Q: The target is acyl carrier protein, with this sequence: MSTIEERVKKIIIEQLGVKEDEVKPEASFVEDLGADSLDTVELVMALEEEFDTEIPDEEAEKITTVQSAIDYIQNNQ

The starting nanobody, numbered sequentially along its chain, is: EVQLVESGGGLVQPGGSLRLSCAASGFTFSDYIMSWVRQAPGKGLEWIGRILRRGYASYNPSLKSLVTISRDNSKNTLYLQMNSLRAEDTATYYCARETFDFESYKFGMDIWGQGTTVTVSS

Computed backbone of the complex, before any changes:
Amino acid sequence: MSTIEERVKKIIIEQLGVKEDEVKPEASFVEDLGADSLDTVELVMALEEEFDTEIPDEEAEKITTVQSAIDYIQNNQ
Amino acid sequence: EVQLVESGGGLVQPGGSLRLSCAASGFTFSDYIMSWVRQAPGKGLEWIGRILRRGYASYNPSLKSLVTISRDNSKNTLYLQMNSLRAEDTATYYCARETFDFESYKFGMDIWGQGTTVTVSS
Repeated sequence: MSTIEERVKKIIIEQLGVKEDEVKPEASFVEDLGADSLDTVELVMALEEEFDTEIPDEEAEKITTVQSAIDYIQNNQ
Repeated sequence: EVQLVESGGGLVQPGGSLRLSCAASGFTFSDYIMSWVRQAPGKGLEWIGRILRRGYASYNPSLKSLVTISRDNSKNTLYLQMNSLRAEDTATYYCARETFDFESYKFGMDIWGQGTTVTVSS
């Protein structure tokens, strides 16, 4: 079983259509990885389904970088 | 004209499988999240699931073991695979185009097909 970090990164790569080497902890989905606003909604939905959780809207708005997505999932497992 | 046309419905025996198709036209299919909804005779609408633009699907938990949603963006087609069908799966099945309202942070369905009927019976 892969780590939470590896699973989150895989989802980001798949949902945003980016390369693995672009998925750095500090990378912003919108500013660095080219995500549009619907991409960010879809990314949250994919994370919820992968980790069988619900992410409240106010928490979803804070998930703006690769590391913030990893941190949220790690803290809410 | 924006249009969704479902096909593949019909009579199937209990335990059987069926794949429904939804052909899209008049819009850029790959730009939209899509969903399947069904309505059994005399009942309300039941959401089956949705599929994201890049193919990630999520499902109604009560139906998750029975269905698989997929899409082929090159063919402008949405699919619903159904397995181990039961009499209670008898319904009209609709595909719908989803929209996301960033003000309310909610999904809606703005374009619907006419539906295709599945009857599960001996």

A: All structures and binding outcomes here are computational predictions, and none has been measured.

Q: Does R54D, in the binder's CDR2, improve predicted binding?

A: No, it makes predicted binding much worse. Binder R54 rests against target Q15 and hydrogen-bonds to its backbone, whereas the aspartate variant has no reliable placement. Aspartate cannot donate that bond, and its negative charge probably suits this acidic target poorly.

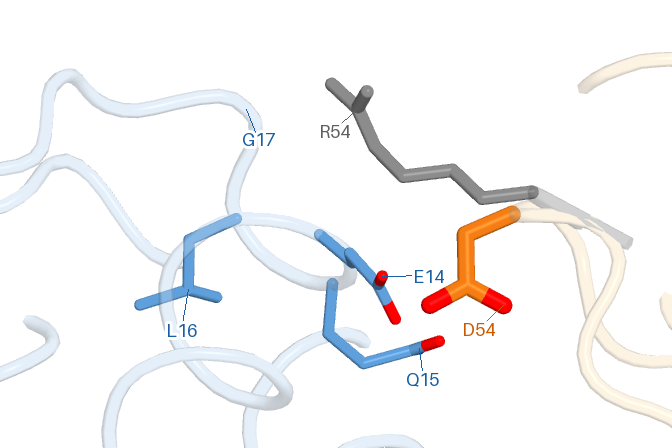
R54D laid onto the earlier pose near target E14, Q15, L16 and G17, with the old side chain gray, the new one orange and target residues blue. Each close-up shows one of several predicted models, with close polar atoms joined by dashes; the discussion ignores those that don't recur across predictions.

Q: True or false: with R53M in CDR2, the binder is no longer predicted to bind as well as the running best.

A: True, it is predicted to bind far less well. Binder R53 forms salt bridges with target D36, D39 and E42, lies against L38 and E42, and has a backbone hydrogen bond with E42. Methionine is long but uncharged, so losing the salt bridges likely explains why no dependable pose emerges.

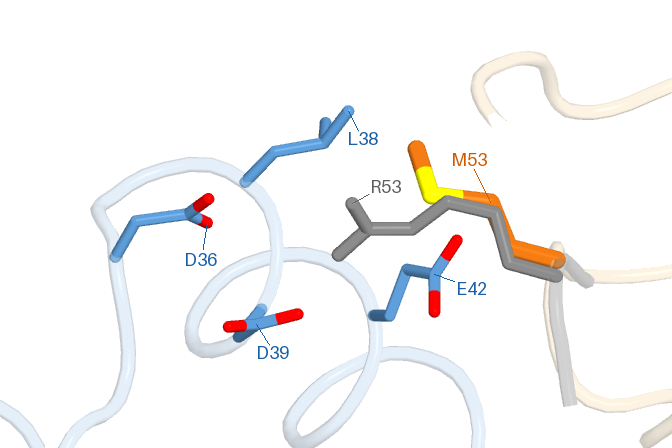
R53M beside target D36, L38, D39 and E42.

Q: True or false: I33N+R50F would boost the binder's predicted affinity.

A: False; predicted affinity drops sharply. In the running best, I33 in CDR1 touches target E42, and R50 in CDR2 touches target M45. This candidate makes the first polar and the second aromatic, and cannot be placed with confidence. Either mutation, or both, could be responsible.

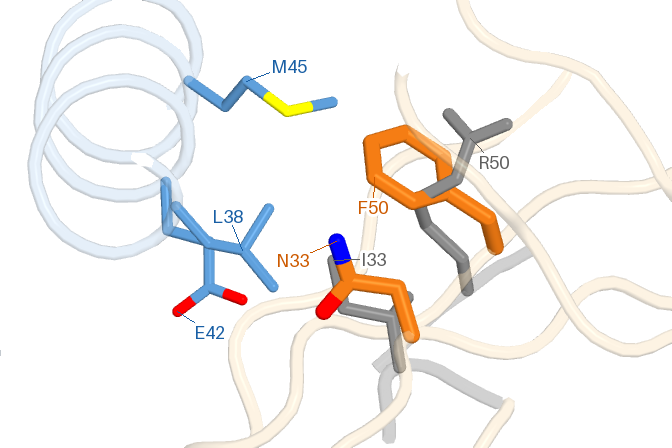
I33N+R50F with target L38, E42 and M45.

Q: What is the net effect on binding when the running best takes on R54H+Y56N in CDR2?

A: A net loss in predicted binding. Binder Y56 lies against target A46 and E49 and hydrogen-bonds to the backbone of E50, while binder R54 engages target Q15. The shorter replacements may not reach these partners, but the pose is uncertain and their effects cannot be separated.

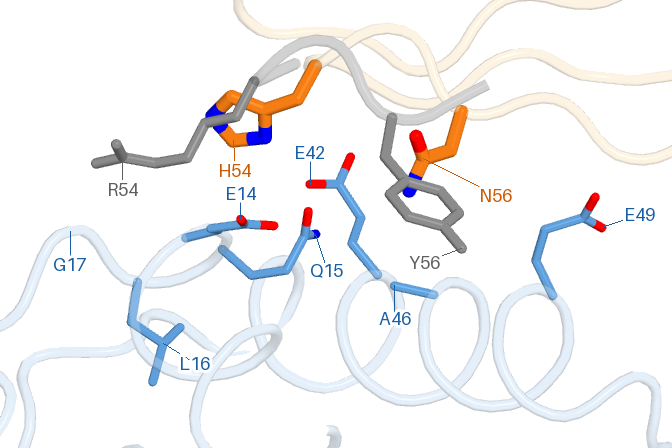
R54H+Y56N among target residues including Q15, A46 and E49.

Q: What is the expected affinity change for I33M?

A: None to speak of, so the starting design remains the running best. Methionine keeps the contact that binder I33 makes with target E42 and also reaches M45. A flexible nonpolar side chain seems to fit here, though the extra contact brings no evident benefit.

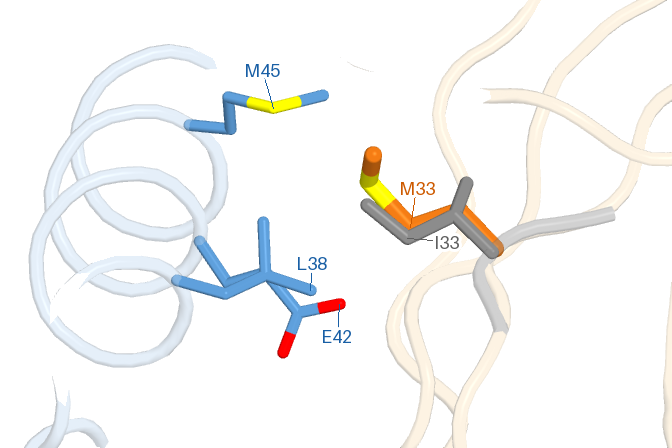
I33M near target L38, E42 and M45.

Q: Does F100N, in CDR3, improve modelled binding?

A: No, it makes modelled binding worse. Binder F100 sits against target V41, and the asparagine variant has no clear bound arrangement. A polar amide is probably a poor partner for valine, which offers no side-chain hydrogen bond to replace those the amide makes with water.

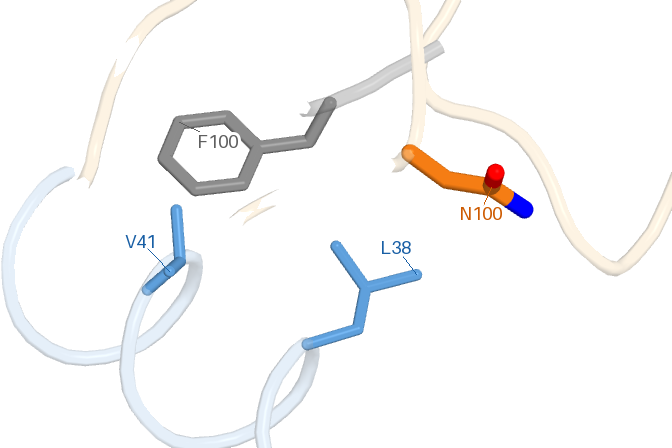
F100N beside target L38 and V41.

Q: True or false: with R53I, predicted binding falls short of the running best.

A: True, and by a wide margin. Isoleucine cannot reproduce the arginine's salt bridges to target D36, D39 and E42, and the binder's position becomes uncertain. As with methionine, nonpolar bulk appears to be no substitute for positive charge at this acidic cluster.

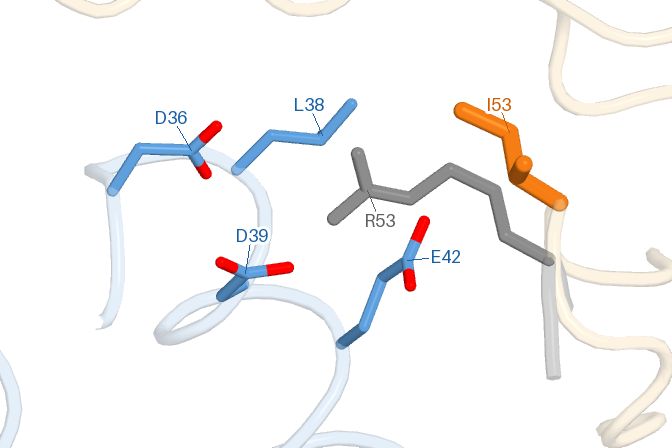
R53I with target D36, L38, D39 and E42.

Q: True or false: F100V would raise the computed affinity.

A: False; computed affinity stays level, and F100 is retained. Valine preserves the contact with target V41 and also meets L38. Set beside the asparagine result, this suggests that nonpolar contact matters more at binder position 100 than an aromatic ring does.

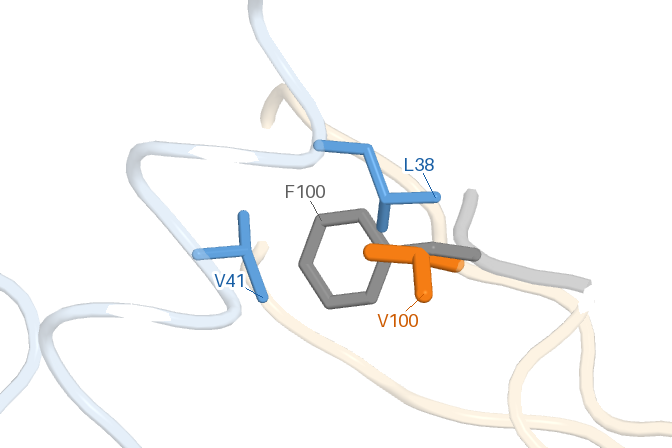
F100V near target L38 and V41.

Q: What is the net effect of altering the running best with I33W+F100L?

A: A net loss in modelled binding. Where binder I33 touches only target E42, W33 spreads over L38, V41, E42 and M45 and hydrogen-bonds to E42. However, binder L100 holds no steady contact, R53 loses its salt bridge to target D36 and its backbone hydrogen bond with E42, and binder Y105 leaves target V41. The tryptophan may gain contacts at its neighbours' expense, though neither mutation is isolated here.

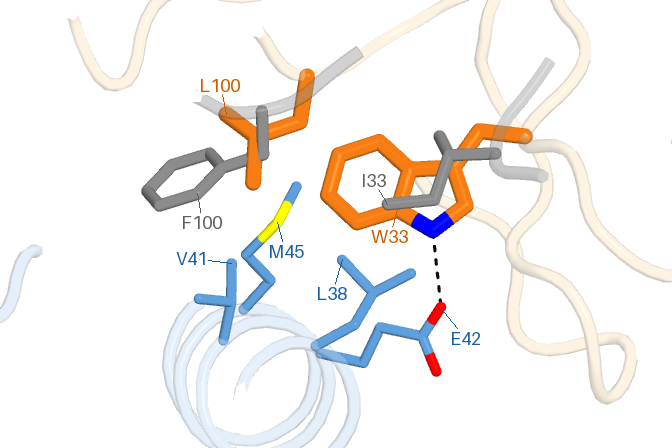
I33W+F100L with target L38, V41, E42 and M45.

Q: What affinity change is expected for L52W in CDR2?

A: A large decrease. Binder L52 nestles against E42 and M45 on a target helix, and with tryptophan no trustworthy pose is found. The likely reason is that a space suited to leucine cannot hold a rigid double ring.

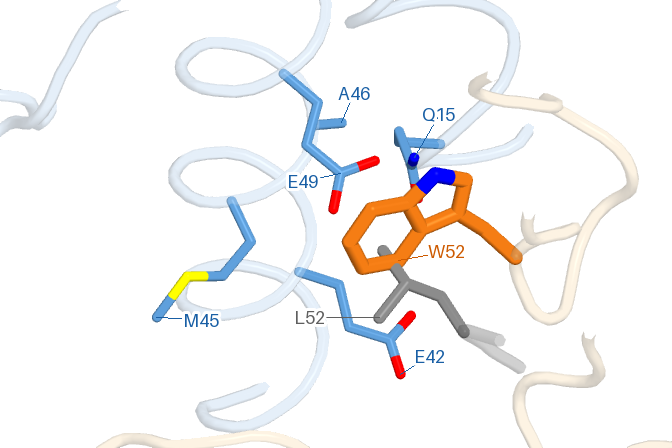
L52W among target Q15, E42, M45, A46 and E49.

Q: Does Y56R improve predicted binding?

A: Yes, and this candidate becomes the running best. Arginine gives up the tyrosine's hydrogen bond to the backbone of target E50, but keeps the A46 contact and forms salt bridges with E14, E49 and E50. Matching these glutamates with a positive charge apparently outweighs both that loss and the parting of binder F102 from target L38.

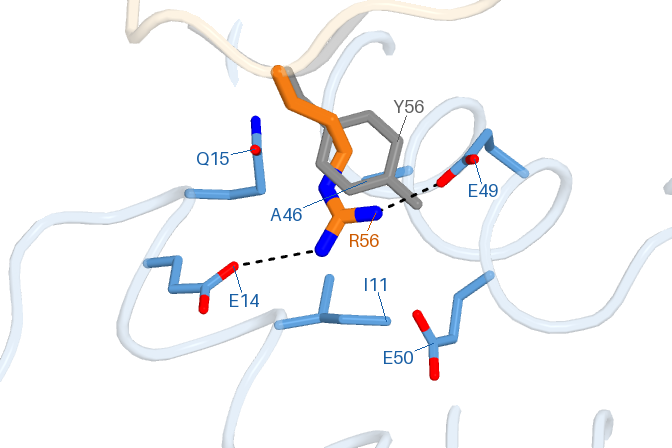
Y56R with target I11, E14, Q15, A46, E49 and E50.

Q: True or false: with R54K+S58M in CDR2, the binder is no longer expected to match the running best.

A: False; it is expected to bind better, and both mutations are carried forward. Binder S58 only grazes target E49, whereas M58 settles against M45 and E49. Binder K54 loses the arginine's hydrogen bond and merely brushes target E14, Q15 and G17, while binder L52 loses touch with target M45. The methionine's added reach is a plausible source of the gain, but the paired change leaves that unproven.

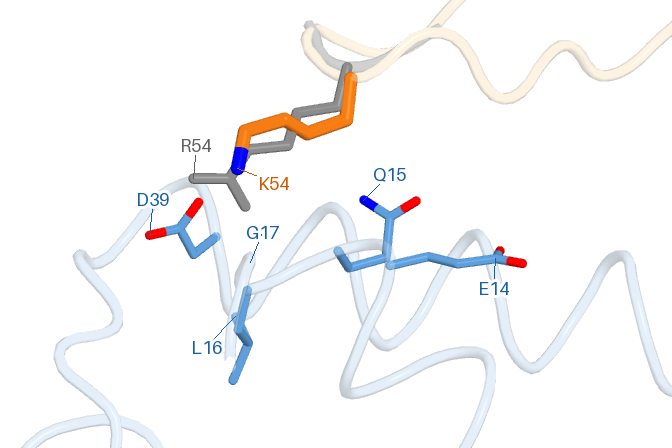
R54K near target E14, Q15, L16, G17 and D39.

Q: True or false: R56K would boost predicted affinity.

A: False; predicted affinity goes down, so R56 stays. Lysine lies against target A46 and E49, but the salt bridges to E14, E49 and E50 disappear. Charge alone seems insufficient here: arginine's longer side chain and broad guanidinium group can span carboxylates that lysine's single amine may miss.

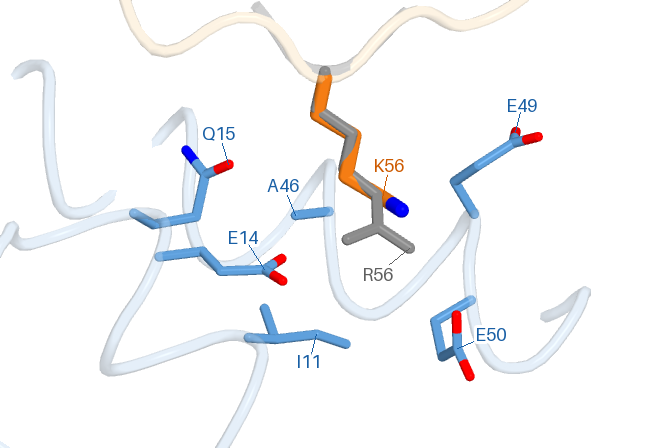
R56K among target I11, E14, Q15, A46, E49 and E50.

Q: What is the net effect on binding of F102H in CDR3?

A: A net gain in predicted binding, making this the running best. Binder F102 simply leans on target S37, while histidine hydrogen-bonds to it, which plausibly suits a polar serine better. Elsewhere, binder L52 regains target M45, R56 adds close contact with target E49, and F100 reaches target S37. Binder R53 loses its salt bridge to target D36 and Y105 leaves target D57, so the gain may reflect a wider readjustment.

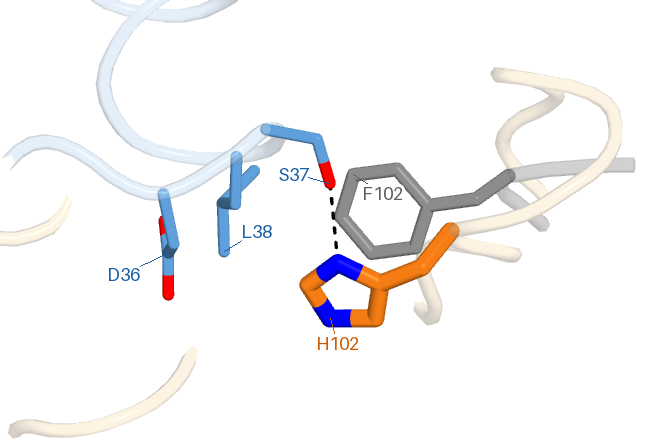
F102H near target D36, S37 and L38, with the old binder laid onto the new pose.

Q: What is the expected affinity change for Y105L in CDR3?

A: Essentially none, and Y105 is kept. The tyrosine contacts target S37 and V41, whereas leucine only skims S37. The contacts do not explain why that loss has so little effect.

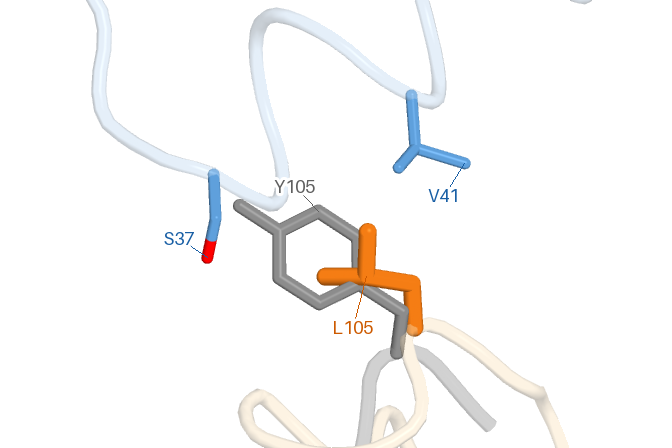
Y105L beside target S37 and V41.

Q: Does R53V improve computed binding?

A: No, it makes computed binding far worse. In the running best, R53 still pairs with target D39 and E42 and rests against L38. Valine is short and neutral, and the variant has no convincing pose. The mutations accepted elsewhere do not seem to have eased the need for this arginine.

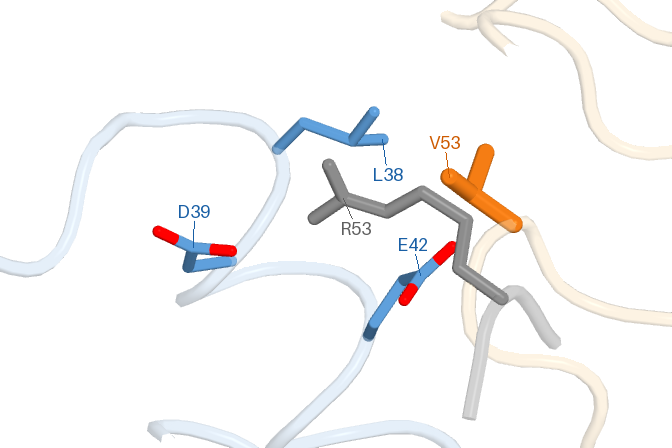
R53V with target L38, D39 and E42.

Q: True or false: L52W, made on the present running best, weakens predicted binding.

A: True, it is predicted to bind much less well. Binder L52 again sits against target E42 and M45, and tryptophan again leaves the placement unresolved. The same result in two backgrounds supports the idea of limited room at this position.

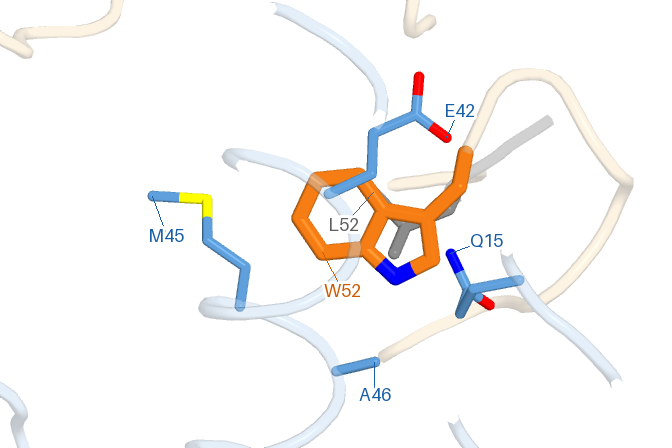
L52W near target Q15, E42, M45 and A46.

Q: True or false: L52Y+H102Y would increase modelled affinity.

A: False; modelled affinity falls steeply. The candidate replaces both the leucine that meets target E42 and M45 and the histidine that bonds to target S37, and its pose is too uncertain to read. Crowding at binder position 52 would agree with the tryptophan results, but H102Y may contribute too.

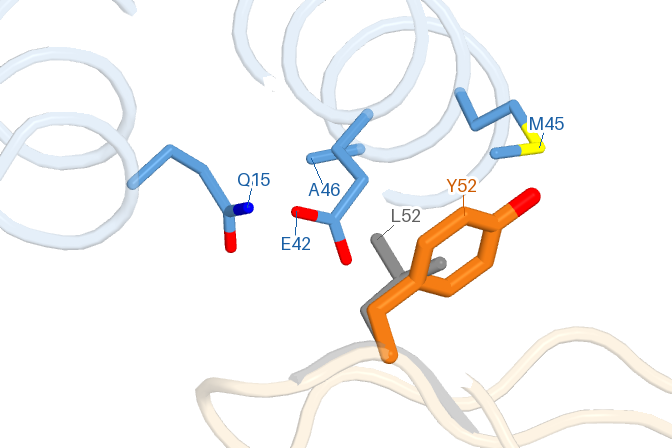
L52Y laid onto the earlier pose, with target Q15, E42, M45 and A46.

Q: What is the net effect of M58I on binding?

A: No net effect is predicted, so M58 stays. Isoleucine touches target M45 and E49 just as methionine does. This suggests that the site accepts nonpolar side chains of similar size, whether straight or branched.

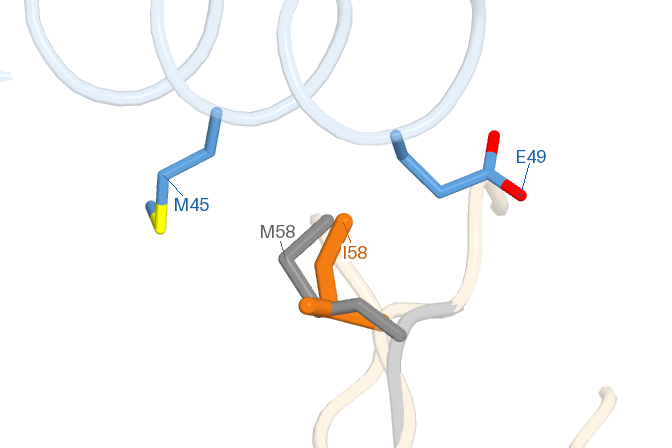
M58I beside target M45 and E49.

Q: Which design is best overall?

A: The one carrying R54K+Y56R+S58M+F102H, which has a confidently modelled interface and is predicted to bind far better than the start. Its sequence is: EVQLVESGGGLVQPGGSLRLSCAASGFTFSDYIMSWVRQAPGKGLEWIGRILRKGRAMYNPSLKSLVTISRDNSKNTLYLQMNSLRAEDTATYYCARETFDHESYKFGMDIWGQGTTVTVSS

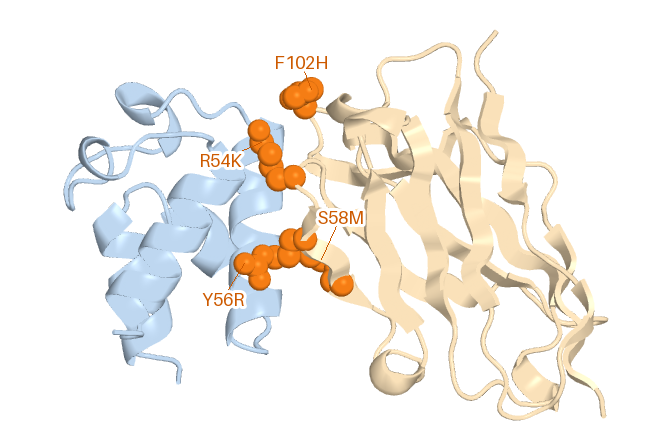
The whole final complex, with the target pale blue, the binder pale orange and the side chains that differ from the start as orange spheres.

Q: What does this target want from a binder?

A: The predictions favor two CDR2 arginines, each facing an acidic cluster: R53 at target D39 and E42, and R56 at target E14, E49 and E50. They also favor moderately sized nonpolar side chains around target M45, with leucine at binder position 52 and methionine or isoleucine at 58. Binder I33 and R50 add contacts with target E42 and M45, respectively.

In CDR3, the favored design covers the patch around target L38 and V41 with F100, Y105 and F107, although valine at 100 or leucine at 105 does about as well. At binder position 102, a histidine that hydrogen-bonds to target S37 is preferred over phenylalanine.

The predictions argue against nonpolar replacements for binder R53, lysine at 56, aspartate at 54, a large ring at 52 and asparagine at 100. Extra contacts alone do not ensure better predicted binding, especially when established ones are lost along the way.